# Editing a minibinder against a CYTH domain protein

The target is a CYTH domain-containing protein from Archaea.

Target sequence: MSSHMEIERRFLVDGRSQQPWRNQAQSIHNIEQYYLQASNLNLDEEGNLCLSDVIMVRPSQEEIDIFESGADWIPRIRIKDGISIFTVKGPRKGASGLELEWVVEDAAAASVLRWGPFPNVKKTRYCVTGADGLVWEIDEFEGALAGLILAEVELSSEQQVVELPAWVGIELTGLRNWSNAALADTLMANL

Starting binder sequence: MITRAEIIEGLYAFQDKFPGFILINDKVVLTLNGEEKEMSKEDLEKMLDQYLKEYREEQRKKKQ

Predicted complex (target, then binder):
Amino acid sequence: MSSHMEIERRFLVDGRSQQPWRNQAQSIHNIEQYYLQASNLNLDEEGNLCLSDVIMVRPSQEEIDIFESGADWIPRIRIKDGISIFTVKGPRKGASGLELEWVVEDAAAASVLRWGPFPNVKKTRYCVTGADGLVWEIDEFEGALAGLILAEVELSSEQQVVELPAWVGIELTGLRNWSNAALADTLMANL
Amino acid sequence: MITRAEIIEGLYAFQDKFPGFILINDKVVLTLNGEEKEMSKEDLEKMLDQYLKEYREEQRKKKQ
């Protein structure tokens, strides 16, 4: 299994009455995510991964090999507690998908984000450790998606046993219309 | 036009009606009338999409 394979499950969370994760969280993060156009993504002759003419990162040779072997990458910029993070996500198969991710210079991220409005979501992430030792990420969406709460748990294998907390609702893993990218597109289409 | 709030409301209404959709061995399991039923993720996606379409139409009629 590639060390860059992301395996995660996603769930709806019912926070209409109680929000116990808020008092249980070990960490809380403010996240804004912007979904960029794949057509701007390129690898230059010097091995830099770029968005158009903006150098985002110089990946390792292993990361370059993975990037060149993959297709249909979705580039994303996340601002997490003021830290700029650049991600390229491959297509998902079930709970699994390739992901490459780097912390990048704020100036590079800002340069790209000035190109336009991009589909985006804002959320507060609560990280809670379950009884089985797995870390759950409970995302309370903000703005136009206010009221939506989703939880994610990242796994080391698809067969890993997960003890579902009591606040977990229906499973949304792999449903295309409920990915963060799809939610961001819905917001942009309605503006 | 469907609003963002109506989409979210519909999703939680779906959960209230069909709680317990979880993956077991790559299949979705739900409980209907005291019986467990298995379906594919594709079938769940179609069921959810259809439910939200009907929910949206019912909300639109209430506003007219």

All structures and outcomes here are computed predictions, and none has been confirmed by experiment.

## L11G

The first candidate puts glycine in place of L11, which sits on the binder's first helix and packs against target L12 and W178. L11G is predicted to disfavor complex formation, and the starting sequence remains the working design. The candidate has no reliably predicted placement on the target. Glycine removes the nonpolar side chain and tends to loosen helices, and either effect could be responsible.

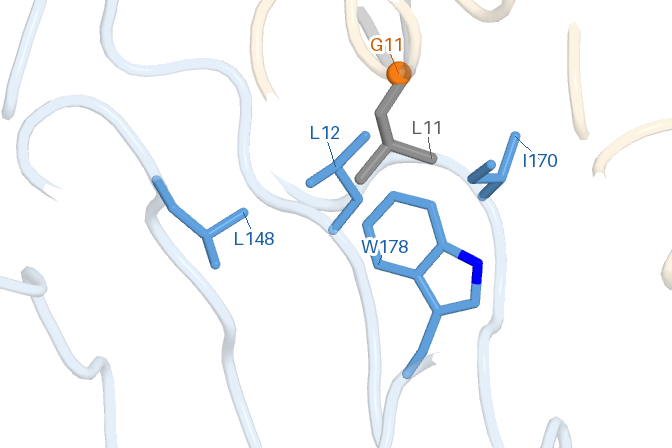
L11G is shown with target L12, L148, I170 and W178, with the old side chain in gray, the new one in orange and target residues in blue. In every panel, a dashed line is a polar contact in that particular model; the text goes by what most predictions agree on, which may be fewer bonds.

## I22A

Binder I22, on the first strand, only grazes target L164 and E171. With I22A, predicted affinity roughly matches that of the working design, which stays unchanged. Alanine still rests against target E171, suggesting that the larger side chain adds little.

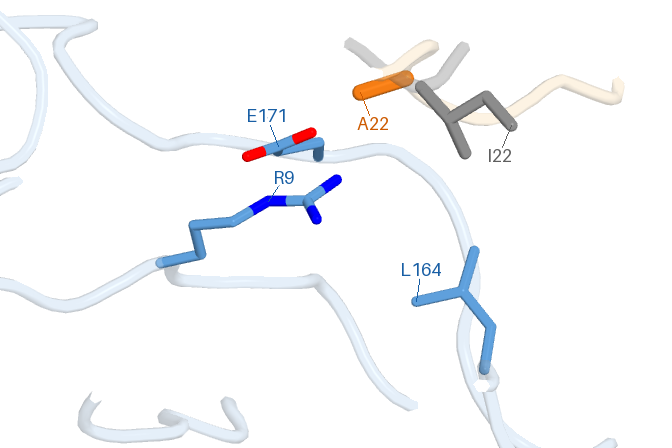
I22A is shown with target R9, L164 and E171.

## R4L, F18I and G20M

Binder R4, early in the first helix, lies against target A144 and L187. In the following loop, F18 brushes target I170, while G20 makes no lasting contact.

This candidate looks like neither a better nor a worse binder in the prediction, and is set aside. Binder L4 keeps the arginine's partners and adds target L145. I18 still brushes target I170, and M20 lightly meets target L164 and V168 through I170. The added nonpolar contact may be too glancing to matter, or the edits may offset one another.

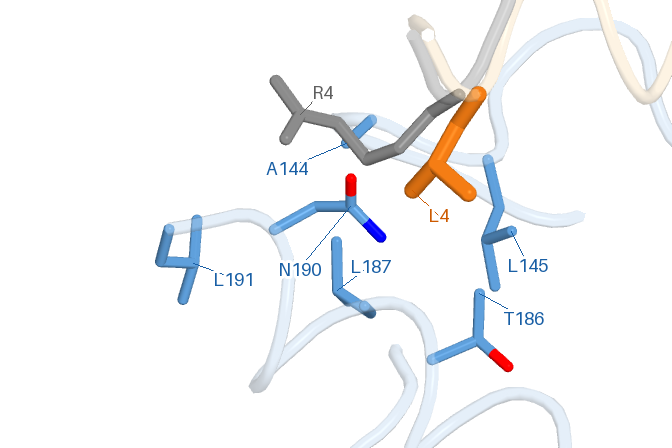
R4L is shown with target A144, L145, T186, L187, N190 and L191.

## F18L, L23M and D49F

Alongside the edit at loop residue F18, this candidate changes binder L23, a strand residue that packs against target E171 and T173 and hydrogen-bonds to E171 through its own backbone. It also replaces D49, on the second helix, which hydrogen-bonds to target N177.

With these edits, predicted binding holds steady, and the working design is retained. Binder L18 remains marginal, and M23 keeps only the packing on target E171. Binder F49 gives up its hydrogen bond and, along with K53, meets target L191, while binder I7 reaches target L187 and M188. The new packing may balance the lost hydrogen bonds.

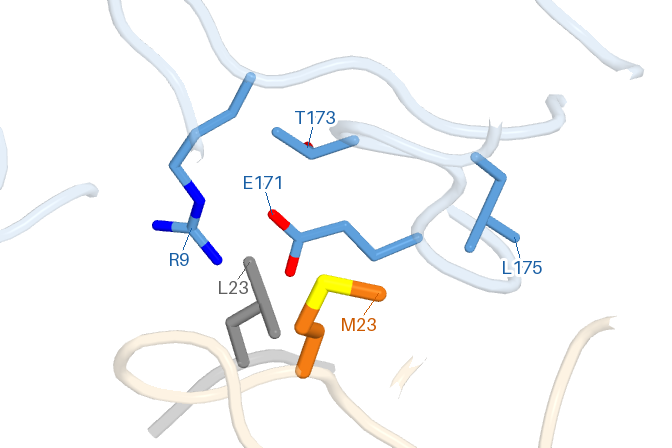
L23M is shown with target R9, E171, T173 and L175.

## L11R

Here arginine replaces binder L11, the leucine against target L12 and W178. Relative to the working design, L11R is predicted to bind far worse, and it is dropped. No dependable bound arrangement emerges. Burying a charge among nonpolar side chains is costly, and together with L11G this suggests that the position needs hydrophobic bulk.

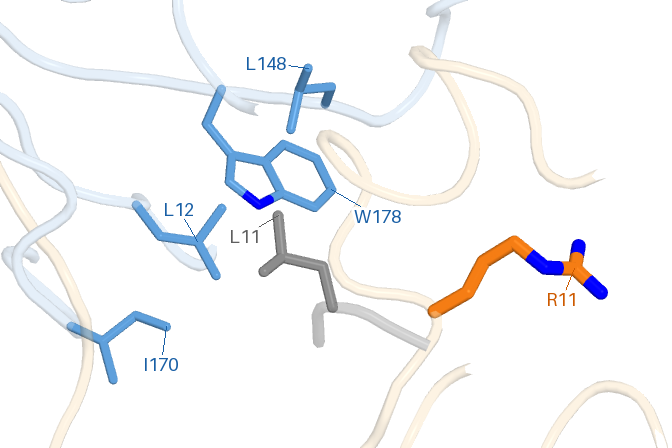
L11R, overlaid on the earlier design's pose, is shown with target L12, L148, I170 and W178.

## I8V, F14K and G20L

On the binder's first helix, I8 contacts target L145 and L148, and F14 contacts target I170. Loop residue G20 has no regular partner.

The combination is expected to disfavor complex formation strongly and is discarded. The prediction cannot place this binder with confidence. Shortening one nonpolar side chain and making another charged could both erode the helix's contact surface, and leucine might strain the loop, but no single edit can be blamed.

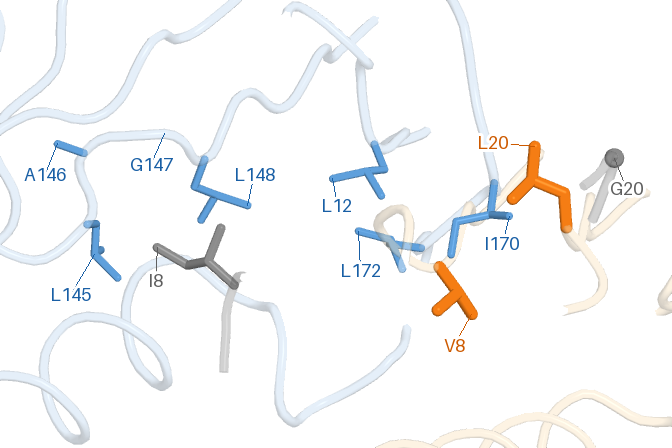
I8V and G20L, overlaid on the earlier design's pose, are shown with target L12, L145, L148 and I170.

## Q15Y

Binder Q15, on the first helix, packs against target L12, G169 and I170 and hydrogen-bonds to the I170 backbone. For Q15Y, computed affinity is about level with the working design, so glutamine stays. Tyrosine loses the hydrogen bond but keeps the packing and extends it to target D14, which may compensate.

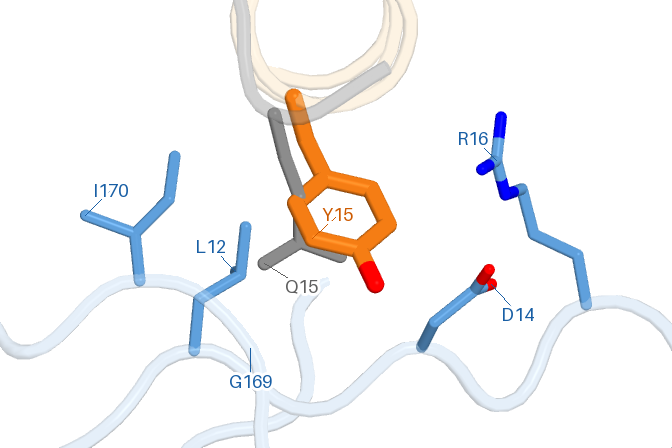
Q15Y is shown with target L12, D14, R16, G169 and I170.

## I22N

This edit makes binder I22 polar, at its light contact with target L164 and E171. The modelled variant looks like an equally good binder and is not adopted. Asparagine packs on target E171 and hydrogen-bonds to the backbone of G169 and E171. Such bonds may merely replace bonds to water, and the similar result with alanine points to a tolerant position.

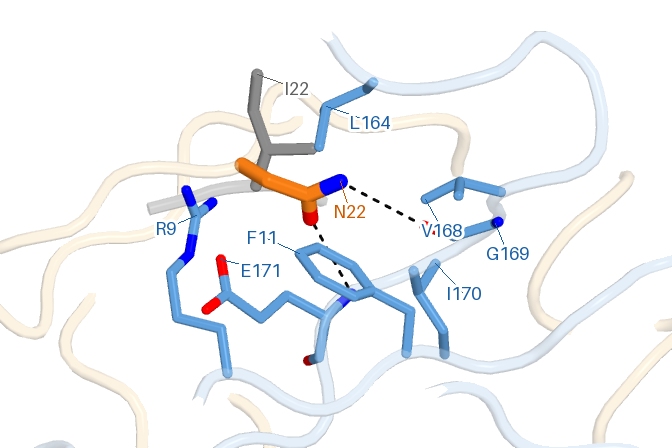
I22N is shown with target L164, G169, I170 and E171.

## R4T

Threonine replaces binder R4, whose long side chain rests on target A144 and L187. With R4T, predicted binding improves, and this candidate becomes the working design.

Binder T4 hydrogen-bonds to the backbone of target A144 and packs against L145 and L187. Leucine reached the same nonpolar partners without a net gain, although other edits accompanied it. Threonine's advantage may therefore lie in combining compact packing with a well-placed hydroxyl.

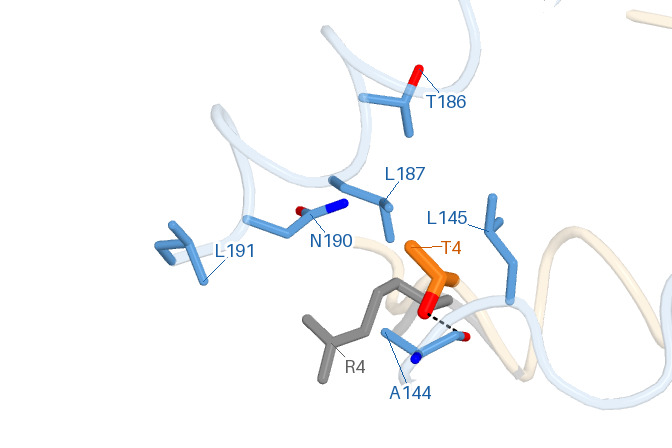
R4T is shown with target A144, L145, T186 and L187.

## D49E

In the working design, binder D49 on the second helix now makes only faint contact with target N177. D49E is expected to bind worse, so aspartate is kept.

The longer glutamate does hydrogen-bond to target N177. Elsewhere, however, binder T4 loses its bond to target A144, and binder F21 and L23 lose their backbone bonds to target E171. A local gain seems to come at the price of the binder's overall seating.

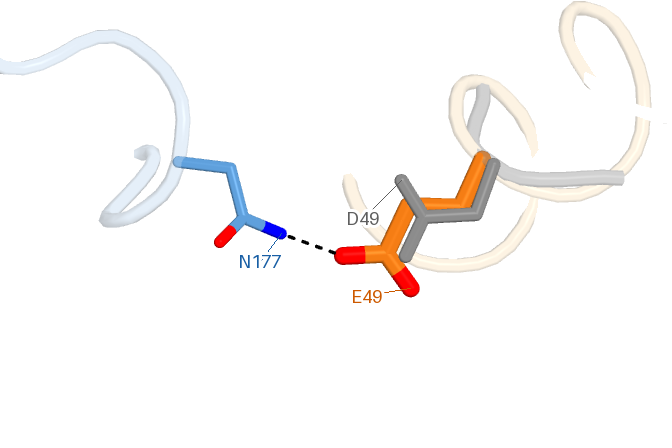
D49E is shown with target N177.

## L23M

The strand edit is now tested alone. Binder L23 currently packs against target E171 and T173, and its backbone hydrogen-bonds to target R9 and E171. In the prediction, L23M disfavors complex formation here, and the working design stands.

Methionine retains only the packing on target E171, and binder T4 slips away from target L145. Since the lost hydrogen bonds belong to the binder's backbone, the side-chain swap presumably shifts the strand in this setting.

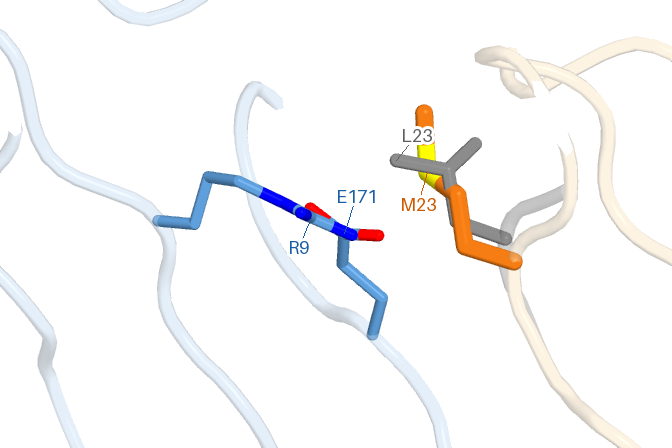
L23M is shown with target R9 and E171, with the old binder overlaid on the new pose.

## E45D

Binder E45, on the second helix, packs against target L175, hydrogen-bonds to the backbone of R176 and N177, and forms a salt bridge with R176. With E45D, computed affinity falls below that of the working design, and the edit is left behind.

Aspartate keeps only the L175 contact, and binder L23 also loses touch with target T173. The charge is the same, so the likely problem is reach: one methylene fewer leaves the carboxylate short of its partners.

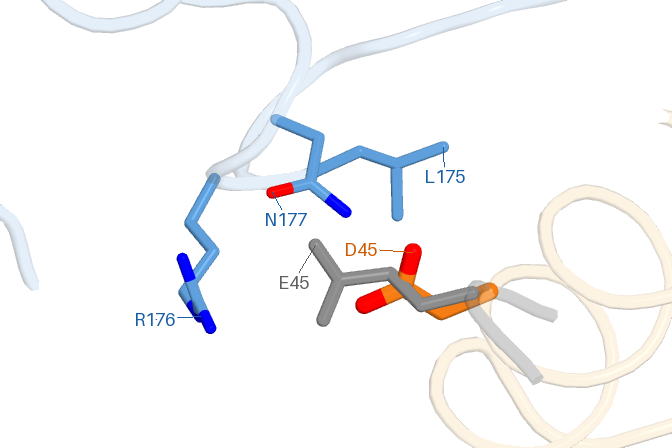
E45D is shown with target L175, R176 and N177.

## Q15F

Phenylalanine replaces binder Q15, which contacts target L12 and G169 and bonds to the backbone of I170. Q15F looks like a much worse binder in the prediction, and glutamine is again retained.

The ring packs on target L12 and I170 without the hydrogen bond. Binder T4 trades its bond to target A144 for simple packing, binder Y12 leaves target V13, and binder F21 loses its backbone pairing with target E171. Tyrosine also lacked glutamine's bond yet was tolerated, so that loss alone is an incomplete explanation. A polar tip may matter here, although tyrosine was tested before R4T was adopted.

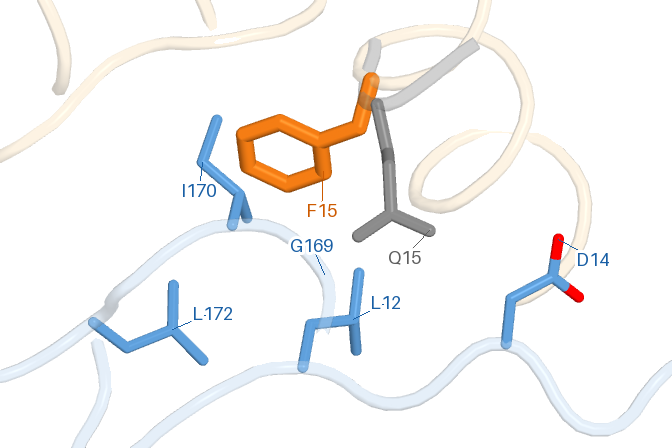
Q15F is shown with target L12, D14, G169 and I170.

## E45L

This candidate puts leucine at binder E45, which rests on target L175 and makes polar contacts with R176 and N177. With E45L, predicted binding weakens sharply, and the working design is unchanged. The complex has no trustworthy predicted arrangement. Leucine can supply neither hydrogen bonds nor charge, so this result and E45D suggest a need for both polarity and length.

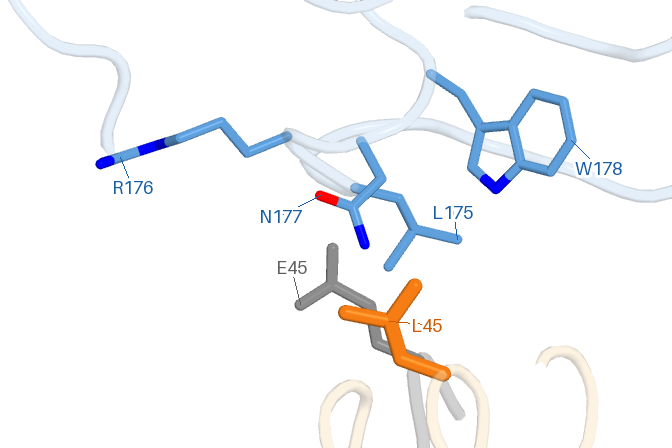
E45L is shown with target L175, R176, N177 and W178.

## F21Q, L23M and L52I

Binder F21, in the loop before the strand, packs against target I170 and pairs backbone to backbone with E171. Binder L23 lies on target E171 and T173, with backbone bonds to R9 and E171. Binder L52, on the second helix, touches target W178.

Relative to the working design, this candidate is predicted to bind better, and all three edits are carried forward. Binder Q21 preserves the old contacts and adds a side-chain hydrogen bond to the target E171 backbone. M23 keeps its backbone bond to E171, loses the one to R9, and packs along target E171, L172, T173 and L175. I52 stays on target W178, while binder K41 leaves target L175.

L23M alone was unfavorable, so its effect appears to depend on its companions. Glutamine may hold the strand where methionine can fit, but the credit belongs to the set.

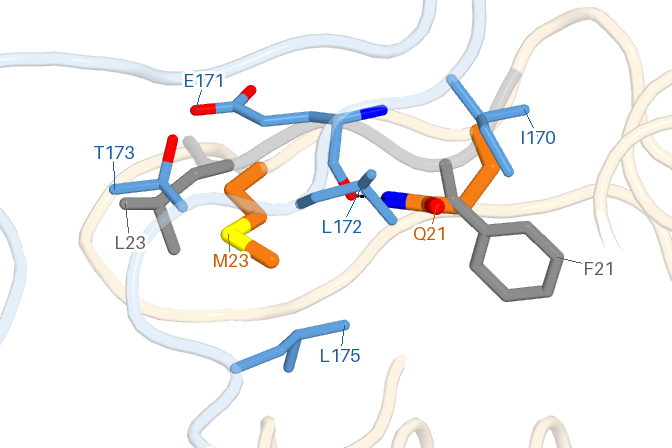
L23M and F21Q are shown with target I170, E171, L172, T173 and L175.

## I7V, I8W and M23L

On the binder's first helix, I7 packs against target W178, and I8 against target L145 and L148. The third edit returns M23, which lies along target E171 to L175, to leucine.

These edits are predicted to disfavor complex formation by a wide margin, and none is kept. Binder V7 scarcely reaches target W178. W8 lies on target A146, G147 and L148 but leaves L145, and L23 retains only packing on target E171. Binder K41 regains target L175, while binder E45 stops packing on target N177. The bulky tryptophan may displace the helix, but the other edits also shed contacts, so the cause is unresolved.

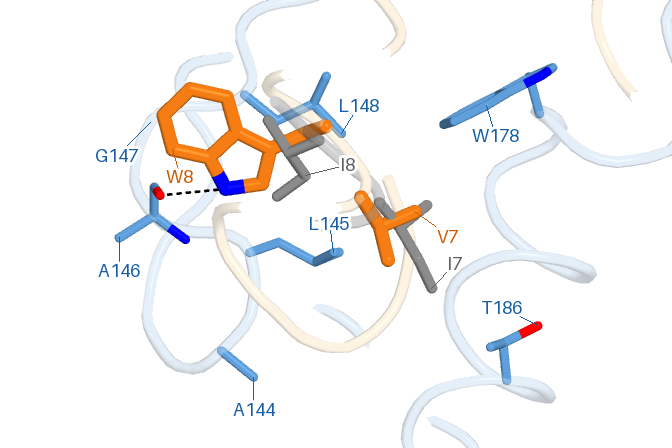
I8W and I7V are shown with target L145, A146, G147, L148 and W178.

## M1K

Binder M1, at the amino terminus, has no persistent contact with the target. With M1K, computed affinity rises above that of the working design, and the edit is adopted.

The lysine makes no lasting contact either. Farther away, binder K41 hydrogen-bonds to the backbone of target T173 and packs against L175, while binder D49 loses a hydrogen bond to target N177. The contacts do not explain how a terminal edit produces this gain.

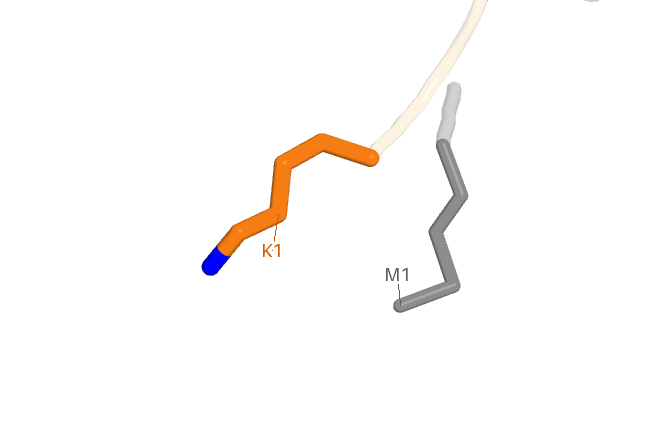
M1K is shown with no target residue close enough to be drawn.

## The resulting design

The best design overall carries M1K, R4T, F21Q, L23M and L52I. It is predicted to bind far better than the starting design, with a confidently modelled interface.

Final binder sequence: KITTAEIIEGLYAFQDKFPGQIMINDKVVLTLNGEEKEMSKEDLEKMLDQYIKEYREEQRKKKQ

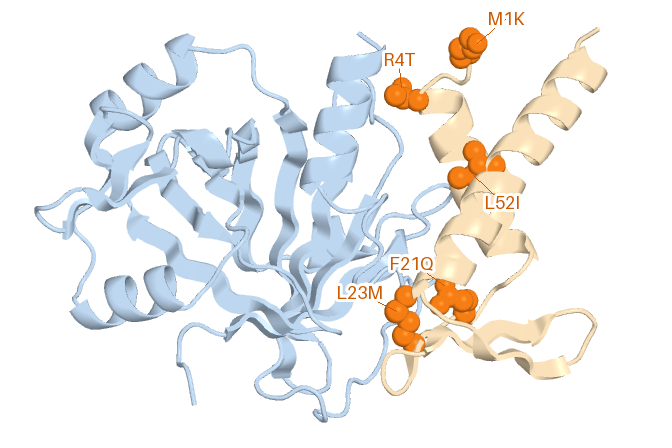
The final complex is shown with the target in pale blue, the binder in pale orange and the side chains that differ from the start as orange spheres.

## What this target wants from a binder

The predictions favor nonpolar side chains over the target's hydrophobic surface. Binder L11 covers target L12 and W178, with I7, L48 and I52 also meeting W178. Binder I8 sits on target L145 and L148, F14 on target I170, and L44 on target L175. The clearest evidence is for L11, since I7, I8 and F14 were edited only in combinations, and L44 and L48 not at all.

They also favor polar groups that reach the target's backbone: binder T4 to target A144, Q15 to I170, Q21 to E171, and a full-length E45 to R176 and N177. Binder M23 suits the stretch from target E171 to L175 when accompanied by Q21 and I52. The untested binder Y12 bonds to the backbone of target V13, G147 and I149, and D16 pairs with target R16 despite lying near the like-charged D14. Binder position 22 appears permissive.

The predictions argue against glycine or arginine at binder position 11, phenylalanine at 15, and a shorter or nonpolar side chain at 45. They also disfavor buying a local hydrogen bond, as D49E does, at the expense of the backbone pairing with target E171.